The target is a bacterial PIN domain-containing protein.

Target sequence: MAERVYVETSVIGAYFDERADIVSSAQRYWSRLWWDEIRSRYEVAISRVVVDELSHPDFPHSQEALDLVRALPEVPIEDAVRQIVQTYIQNRVMPANPVGDALHLALASHHKCDYLLTWNCKHIANPNKFRRIRMYNLLMGLYVPFLVTPNQLIGG

Starting minibinder sequence: ETFLDEFKEDFAKAYAEYFGVDDDDDIFDDFDLDDLDENSEDDRYLMKIYLDSFNKEFDKYYLNR

Folding the sequences together gives this model.
């Protein structure tokens, strides 16, 4: 069975991000490489949370982003996800704001995704936070996804 | 309306009621829950109303309840 990747909103955003600064350009390059050339090696999923974030009026290239993910399966949002998010916020595993970060981690963990793919290096793909994330996931009996950026998941 | 819109509105309303201030759009954007002092009764209550608002809108929006 192919490994499962939960793709978080920032990867889709970076795919269409046309800003010229070094960081935006690098994230766009790696997002497009992963999406266009690597993605087929994995079982890729999103959630309704990703769709909602892409749909926000302030989201750049919203319709193009929605088109890109239209055919992807969505992991279901269940009661357990609410309770996982509460644990993350109450124990400062994840920031309370924006709550979407905690929702993405909870969904990837609850649905036992092998990877959570993201550009959010402040709150998700952050090795300084990983030990605490792992500890609380294990205490809740949850799977511990690898938390990675597109350039870290190019195959092997 | 998205989940985030409804959640922000509920939290802003509860915050305004607790502190006796006007309910406006800036409450959510001006607020940093990561700086809360767990030894402060007001800050513990703010976390409670944040999570209560989250639970209510999560159940309504995602679980159709």
């Amino acid at each position: 069975m192919a490994e499962r990747v939960y793709v978080e909103t920032s990867v889709i955003g970076a795919y269409f991000d046309e800003r010229a600064d070094i960081v935006s350009s690098a994230q766009r390059y790696w997002s497009r490489l992963w999406w266009d050339e690597i993605r087929s090696r994995y079982e890729v999923a999103i959630s309704r949370v990703v769709v909602d974030e892409l749909s926000h009026p302030d989201f750049p290239h919203s319709q193009e982003a929605l088109d890109l993910v239209r055919a992807l399966p969505e992991v279901p949002i269940e009661d357990a996800v609410r309770q996982i998010v509460q644990t993350y916020i109450q124990n400062r595993v994840m920031p309370a704001n924006p709550v979407g970060d905690a929702l993405h981690l909870a969904l990837a963990s609850h649905h036992k995704c092998d990877y959570l793919l993201t550009w959010n290096c402040k709150h998700i793909a952050n090795p300084n936070k990983f030990r605490r994330i792992r500890m609380y996931n294990l205490l809740m009996g949850l799977y511990v996804p690898f938390l990675v950026t597109p350039n870290q998941l190019i195959g092997g | 309306e998205t989940f985030l819109d409804e959640f922000k509105e509920d939290f802003a309303k509860a915050y305004a009621e607790y502190f006796g201030v006007d309910d406006d759009d800036d409450i959510f954007d001006d607020f940093d829950l990561d700086d809360l002092d767990e030894n402060s009764e007001d800050d513990r209550y703010l976390m409670k109303i944040y999570l209560d608002s989250f639970n209510k809108e999560f159940d309504k929006y995602y679980l159709n309840r």

Every complex described here is a computed model, and every binding outcome is a prediction, not a measurement.

## Position 62

The binder's Y62 lies against target R48 and I77 and hydrogen-bonds to target D52. What happens with Y62→N?

Predicted binding is greatly reduced, and the variant cannot be placed reliably on the target. Asparagine can form hydrogen bonds, but it probably lacks the reach and broad surface of the tyrosine ring. The starting sequence remains the working design.

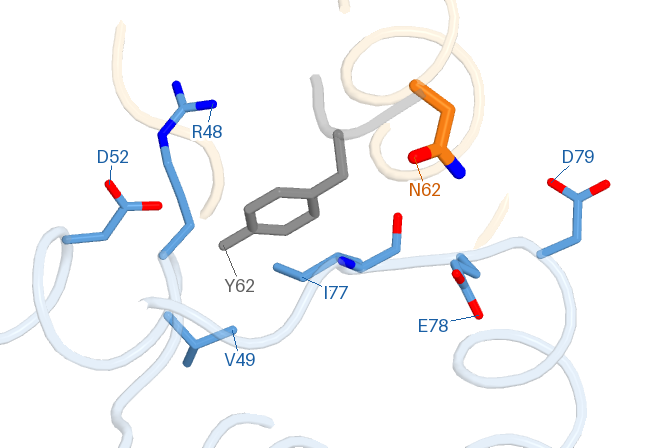
Y62→N overlaid on the earlier pose, with the old side chain gray, the new one orange, and target residues including R48, D52 and I77 blue. Only one of the repeated predictions is pictured each time, with dashes for its possible hydrogen bonds; the text goes by what most predictions agree on, which may be fewer bonds.

## Positions 47, 50, 59 and 63

Along the binder's third helix, M47 touches target I89, Y50 rests on target A96 and hydrogen-bonds to its backbone, D59 forms a salt bridge with target R82, and L63 meets target E78 and D79. How do M47→W, Y50→N, D59→E and L63→K fare together?

The calculation strongly disfavors them, and they are dropped. No dependable pose emerges. Losing the Y50 ring is a plausible cause, but this variant cannot separate it from the other mutations.

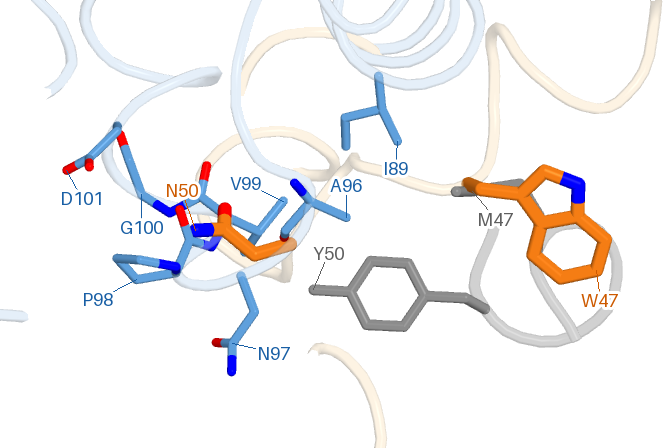
Y50→N and M47→W overlaid on the earlier pose, near target I89, A96 and N97.

## Position 38

E38, in a binder loop, only grazes target R92. Does E38→D, which keeps the charge on a shorter side chain, make a difference?

Predicted binding is improved, and this variant becomes the working design. D38 forms a salt bridge with target R92, and binder Y50 gains contact with target I89. The shorter side chain seems to position its carboxylate better for the arginine.

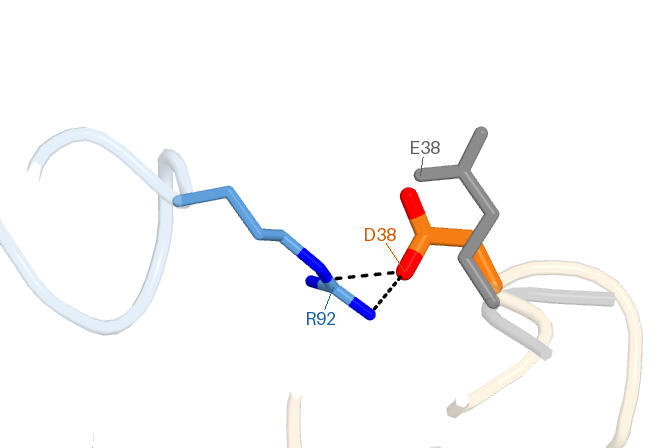
E38→D beside target R92.

## Position 55

Binder N55 leans on target R82 and hydrogen-bonds to target Q86. What does adding a charge with N55→E do?

Predicted affinity is essentially unchanged, so the working design keeps N55. E55 makes a salt bridge with target R82 but gives up the bond to Q86, and the two effects may roughly cancel.

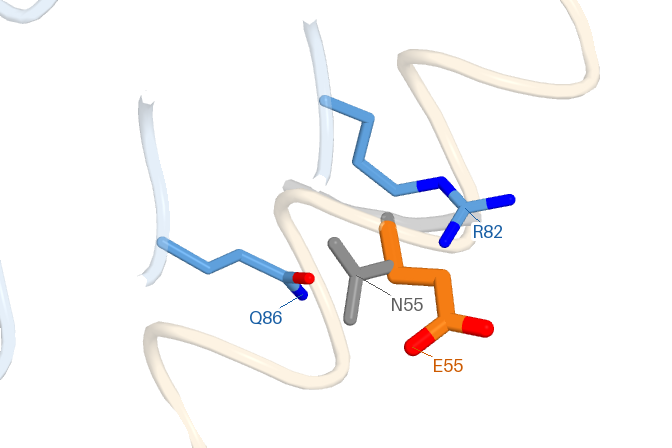
N55→E with target R82 and Q86.

## Position 63

Binder L63 sits against the acidic target residues E78 and D79. How does L63→R fare there?

The variant is expected to be a weaker binder and is set aside. R63 loses the leucine's contacts and ends up near target R82, another positive charge. Repulsion is a likely cost, and binder Y61 also loses its hold on target D52.

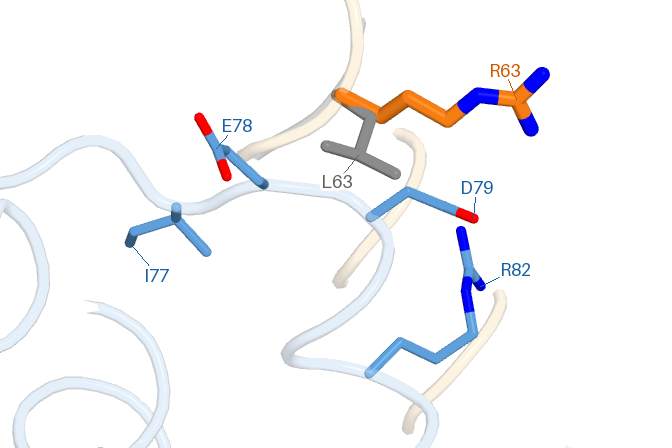
L63→R among target I77, E78, D79 and R82.

## Positions 7, 33 and 55

Binder F7 touches target V99, L33 touches target A96, and N55 contacts target R82 and Q86. What comes of combining F7→L, L33→I and N55→E?

Predicted affinity is higher, and all three mutations enter the working design. On the target, L7 only brushes V99, I33 stays on A96, and E55 lies against R82. Binder D34 gains contact with target A96 and a hydrogen bond to the backbone of N97, while the backbone of binder L51 bonds to target Q86. A better-seated loop may explain the gain. N55→E was neutral alone, which points to the other mutations or to the combination.

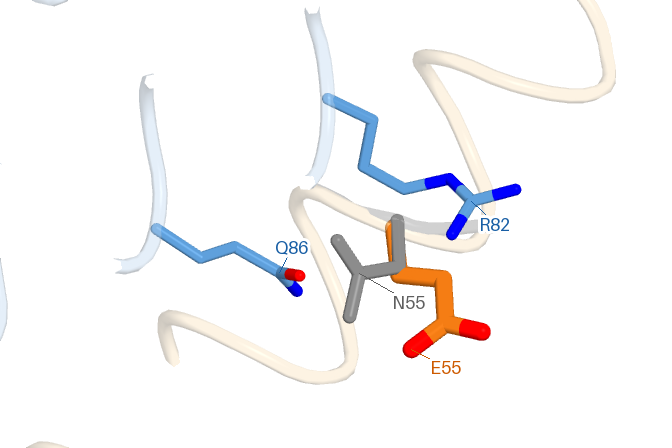
N55→E, one mutation of this variant, near target R82 and Q86.

## Position 17

E17, in the binder's first helix, has no lasting contact with the target. Does reversing its charge with E17→K matter?

Predicted binding is reduced, so E17 stays. K17 does not engage the target either, and the contacts do not explain the result.

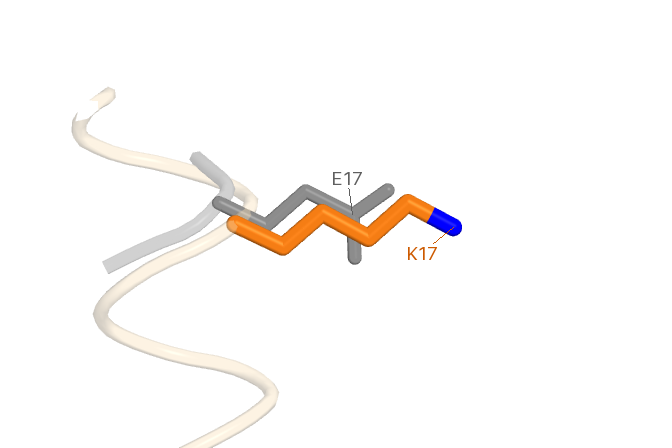
E17→K, with no target residue near enough to draw.

## Positions 4, 28 and 40

Binder L4 skims target V99, F28 rests against target N97, and S40 makes no consistent contact. What follows from L4→E, F28→Y and S40→D?

The calculation shows no real preference, and the working design stands. E4 settles against target P98 and V99 and hydrogen-bonds to the V99 backbone, but Y28 leaves target N97. Gains around the binder's first helix may be offset by losses elsewhere.

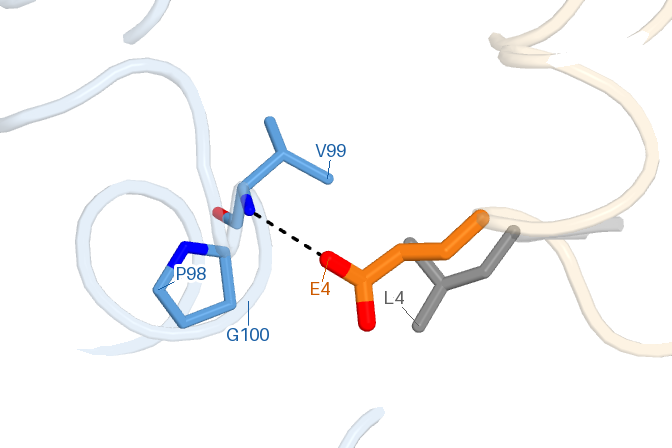
L4→E beside target P98, V99 and G100.

## Positions 38, 61 and 65

Binder D38 pairs with target R92, Y61 lies across target R48 and D52, and R65 pairs with target D79 while sitting near R82. What is the effect of D38→G, Y61→N and R65→E?

Predicted affinity is much lower, and none is kept. The salt bridges disappear, and N61 retains only a hydrogen bond from its backbone to target R48. Lost charge pairing and lost ring contact could both contribute.

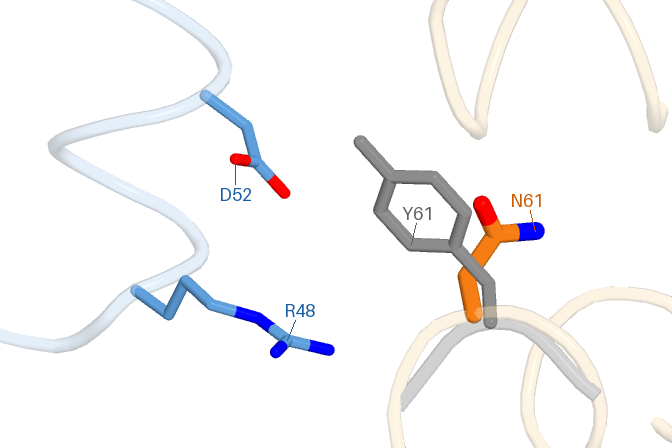
Y61→N with target R48 and D52.

## Position 58

Binder F58 nestles among target I77, V81, R82 and L103. What happens when F58→H puts a different ring there?

This variant is expected to be a far weaker binder, so F58 stays. Histidine still meets target I77 and R82 but no longer reaches V81 or L103. This largely hydrophobic site appears poorly suited to a smaller, more polar ring.

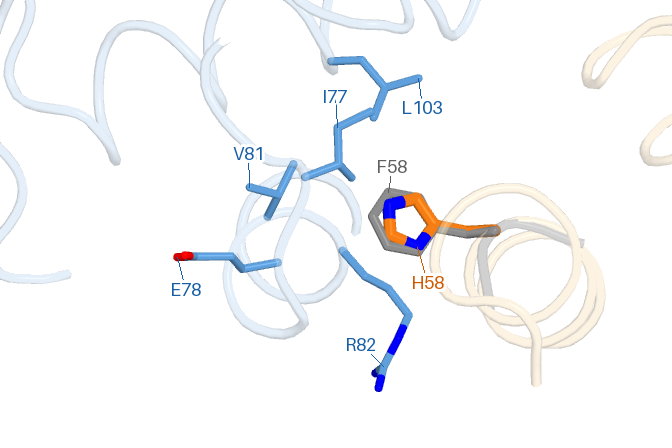
F58→H among target I77, V81, R82 and L103.

## Positions 2, 33, 51 and 58

Binder T2 lightly touches target H56, I33 meets target A96, L51 covers target Q86, I89 and Q90, and F58 occupies its hydrophobic site. How does the design respond to T2→S, I33→V, L51→R and F58→L?

Predicted binding falls sharply, and the variant is discarded. R51 keeps only target Q86, L58 keeps only target R82, and the binder's loop loses contacts with target P95 and A96. Reduced hydrophobic contact is a likely reason, though no single mutation can be blamed.

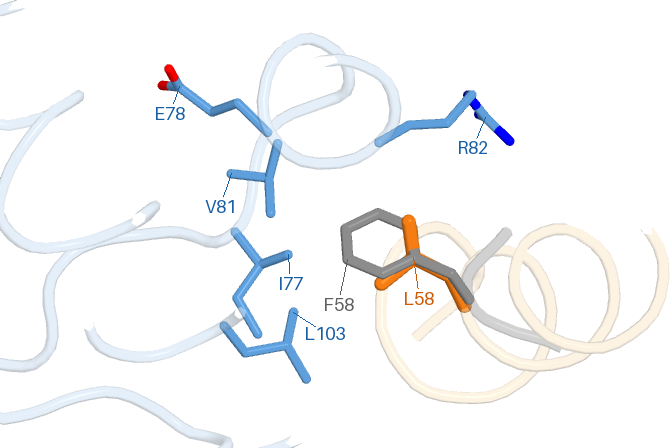
F58→L with target I77, V81, R82 and L103.

## Positions 4, 5 and 13

In the binder's first helix, L4 grazes target V99, while D5 and K13 have no regular target partner. What do L4→E, D5→E and K13→E bring?

Predicted binding is about the same, and the mutations are not adopted. E4 contacts target P98 and V99 and hydrogen-bonds to the backbone of V99 and G100, but it also approaches the negative target E53, which may offset the benefit. E5 just brushes target H56, and E13 stays off the interface.

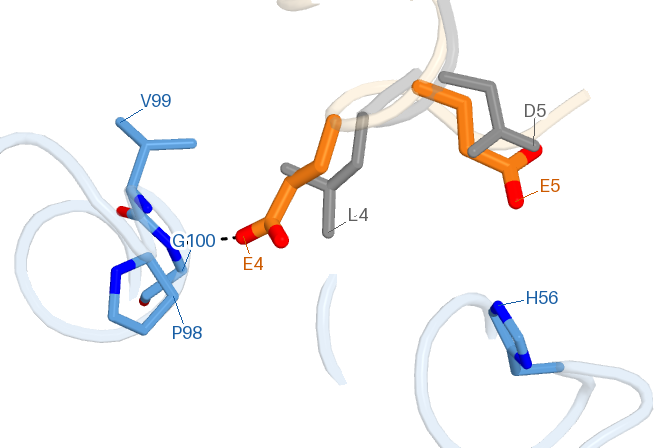
L4→E and D5→E near target H56, P98, V99 and G100.

## Positions 50, 51 and 55

Binder Y50 holds target A96, L51 spans target Q86, I89 and Q90, and E55 leans on target R82. Where do Y50→K, L51→A and E55→Q lead?

The variant is heavily disfavored by the calculation and goes no further. With no trustworthy pose, its contacts are unknown. Removing the neighboring tyrosine and leucine probably strips away important nonpolar surface, consistent with the earlier variant that replaced Y50.

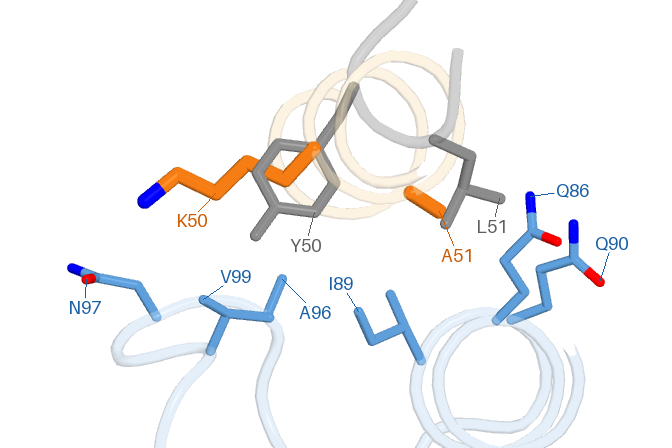
L51→A and Y50→K near target Q86, I89, Q90 and A96.

## Positions 34, 58 and 65

Binder D34 touches target P95 and A96 and hydrogen-bonds to the backbone of A96 and N97. F58 sits in its hydrophobic site, and R65 pairs with target D79. What results from D34→L, F58→Y and R65→W?

Predicted affinity drops steeply, leaving the working design as it is. Y58 preserves the phenylalanine's contacts and adds a hydrogen bond to the backbone of target E78. However, L34 touches only target R92, and W65 has no stable partner. The lost polar interactions may be responsible, although a cost from the tyrosine cannot be excluded.

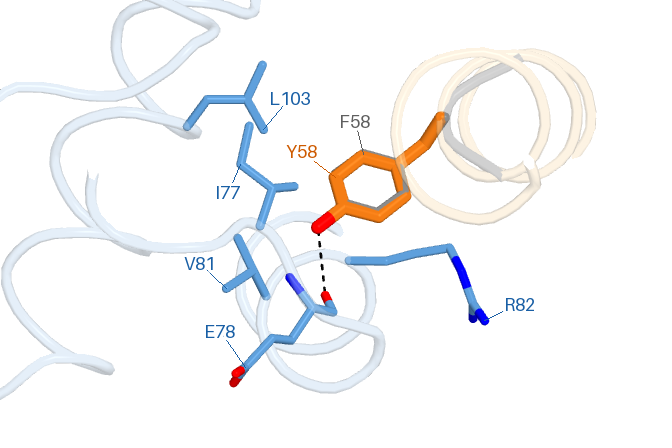
F58→Y among target I77, E78, V81, R82 and L103.

## Positions 4, 5, 31 and 35

Binder L4 skims target V99, while D5, F31 and D35 make no sustained contact. What if L4→E and D5→E come with the loop mutations F31→T and D35→A?

This variant is expected to be a stronger binder and becomes the working design. E4 lies against target P98 and V99 and bonds to the G100 backbone, still near E53. Binder F3 and L7 gain contact with target L103 and V99 respectively, while T31 and A35 stay off the interface.

Much the same contacts appeared, with no predicted gain, when L4→E and D5→E came with K13→E. The difference may therefore lie in the loop mutations or in keeping K13, but the contacts do not reveal how.

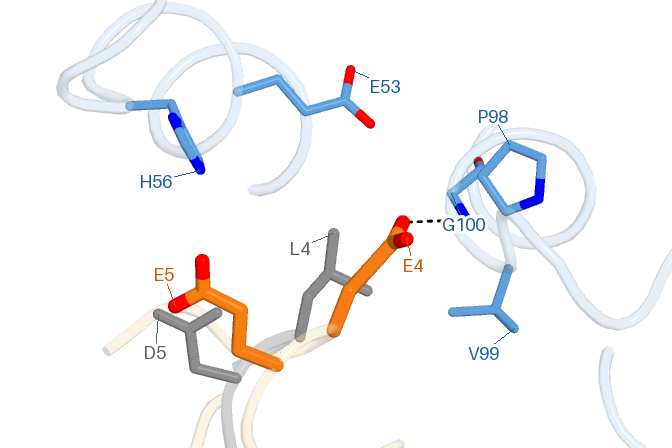
L4→E and D5→E near target E53, H56, P98, V99 and G100.

## Position 59

Binder D59 forms a salt bridge with target R82. What does lengthening it through D59→E do?

Predicted binding is reduced, and D59 is retained. E59 keeps the salt bridge, but binder E4 loses contact with target P98 and binder L51 loses its hydrogen bond to target Q86. The longer side chain may shift how the binder sits, though other contacts are gained and the cause is uncertain.

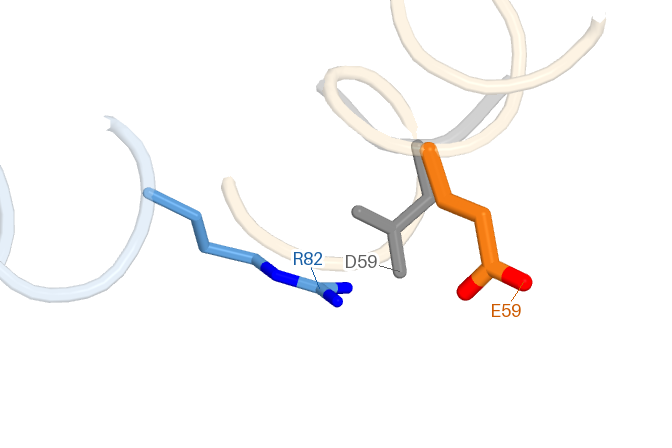
D59→E beside target R82.

## What this target wants

The best design overall carries L4→E, D5→E, F7→L, F31→T, L33→I, D35→A, E38→D and N55→E, and its predicted binding is greatly improved over the start.

Final sequence: ETFEEELKEDFAKAYAEYFGVDDDDDIFDDTDIDALDDNSEDDRYLMKIYLDSFEKEFDKYYLNR

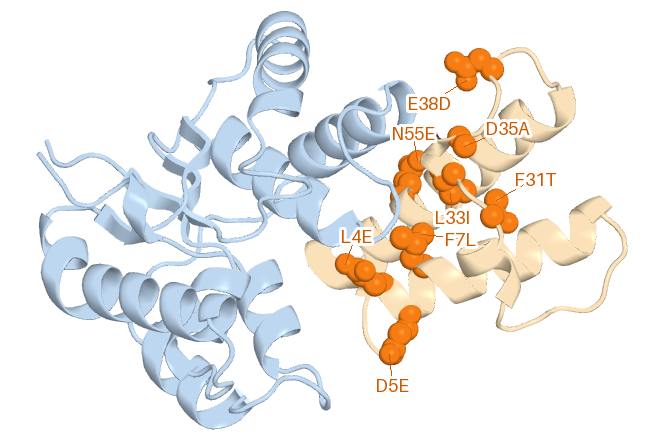
The final complex, with the target pale blue, the binder pale orange, and side chains that differ from the start as orange spheres.

The predictions favor large aromatic and hydrophobic side chains along the binder's third helix. Single mutations give the clearest evidence for phenylalanine at 58, among target I77, V81, R82 and L103, and for tyrosine at 62, against target R48 and I77. Y50, L51 and Y61 also appear important, though they were changed only alongside other residues. Binder F54 contacts target V85 and V99 but was never varied.

Around this core, the calculation favors acidic residues of the proper length. Aspartate is preferred to glutamate both at binder position 38, facing target R92, and at 59, facing target R82. Combined variants also suggest keeping binder D34 against the target backbone at A96 and R65 paired with target D79. Glutamate at binder position 4 adds contacts with the target's P98 to G100 stretch, but these do not consistently raise predicted affinity.

The predictions argue against smaller polar replacements for the binder's rings at 58 and 62, arginine at 63 close to target R82, and, for reasons the contacts do not show, lysine at 17.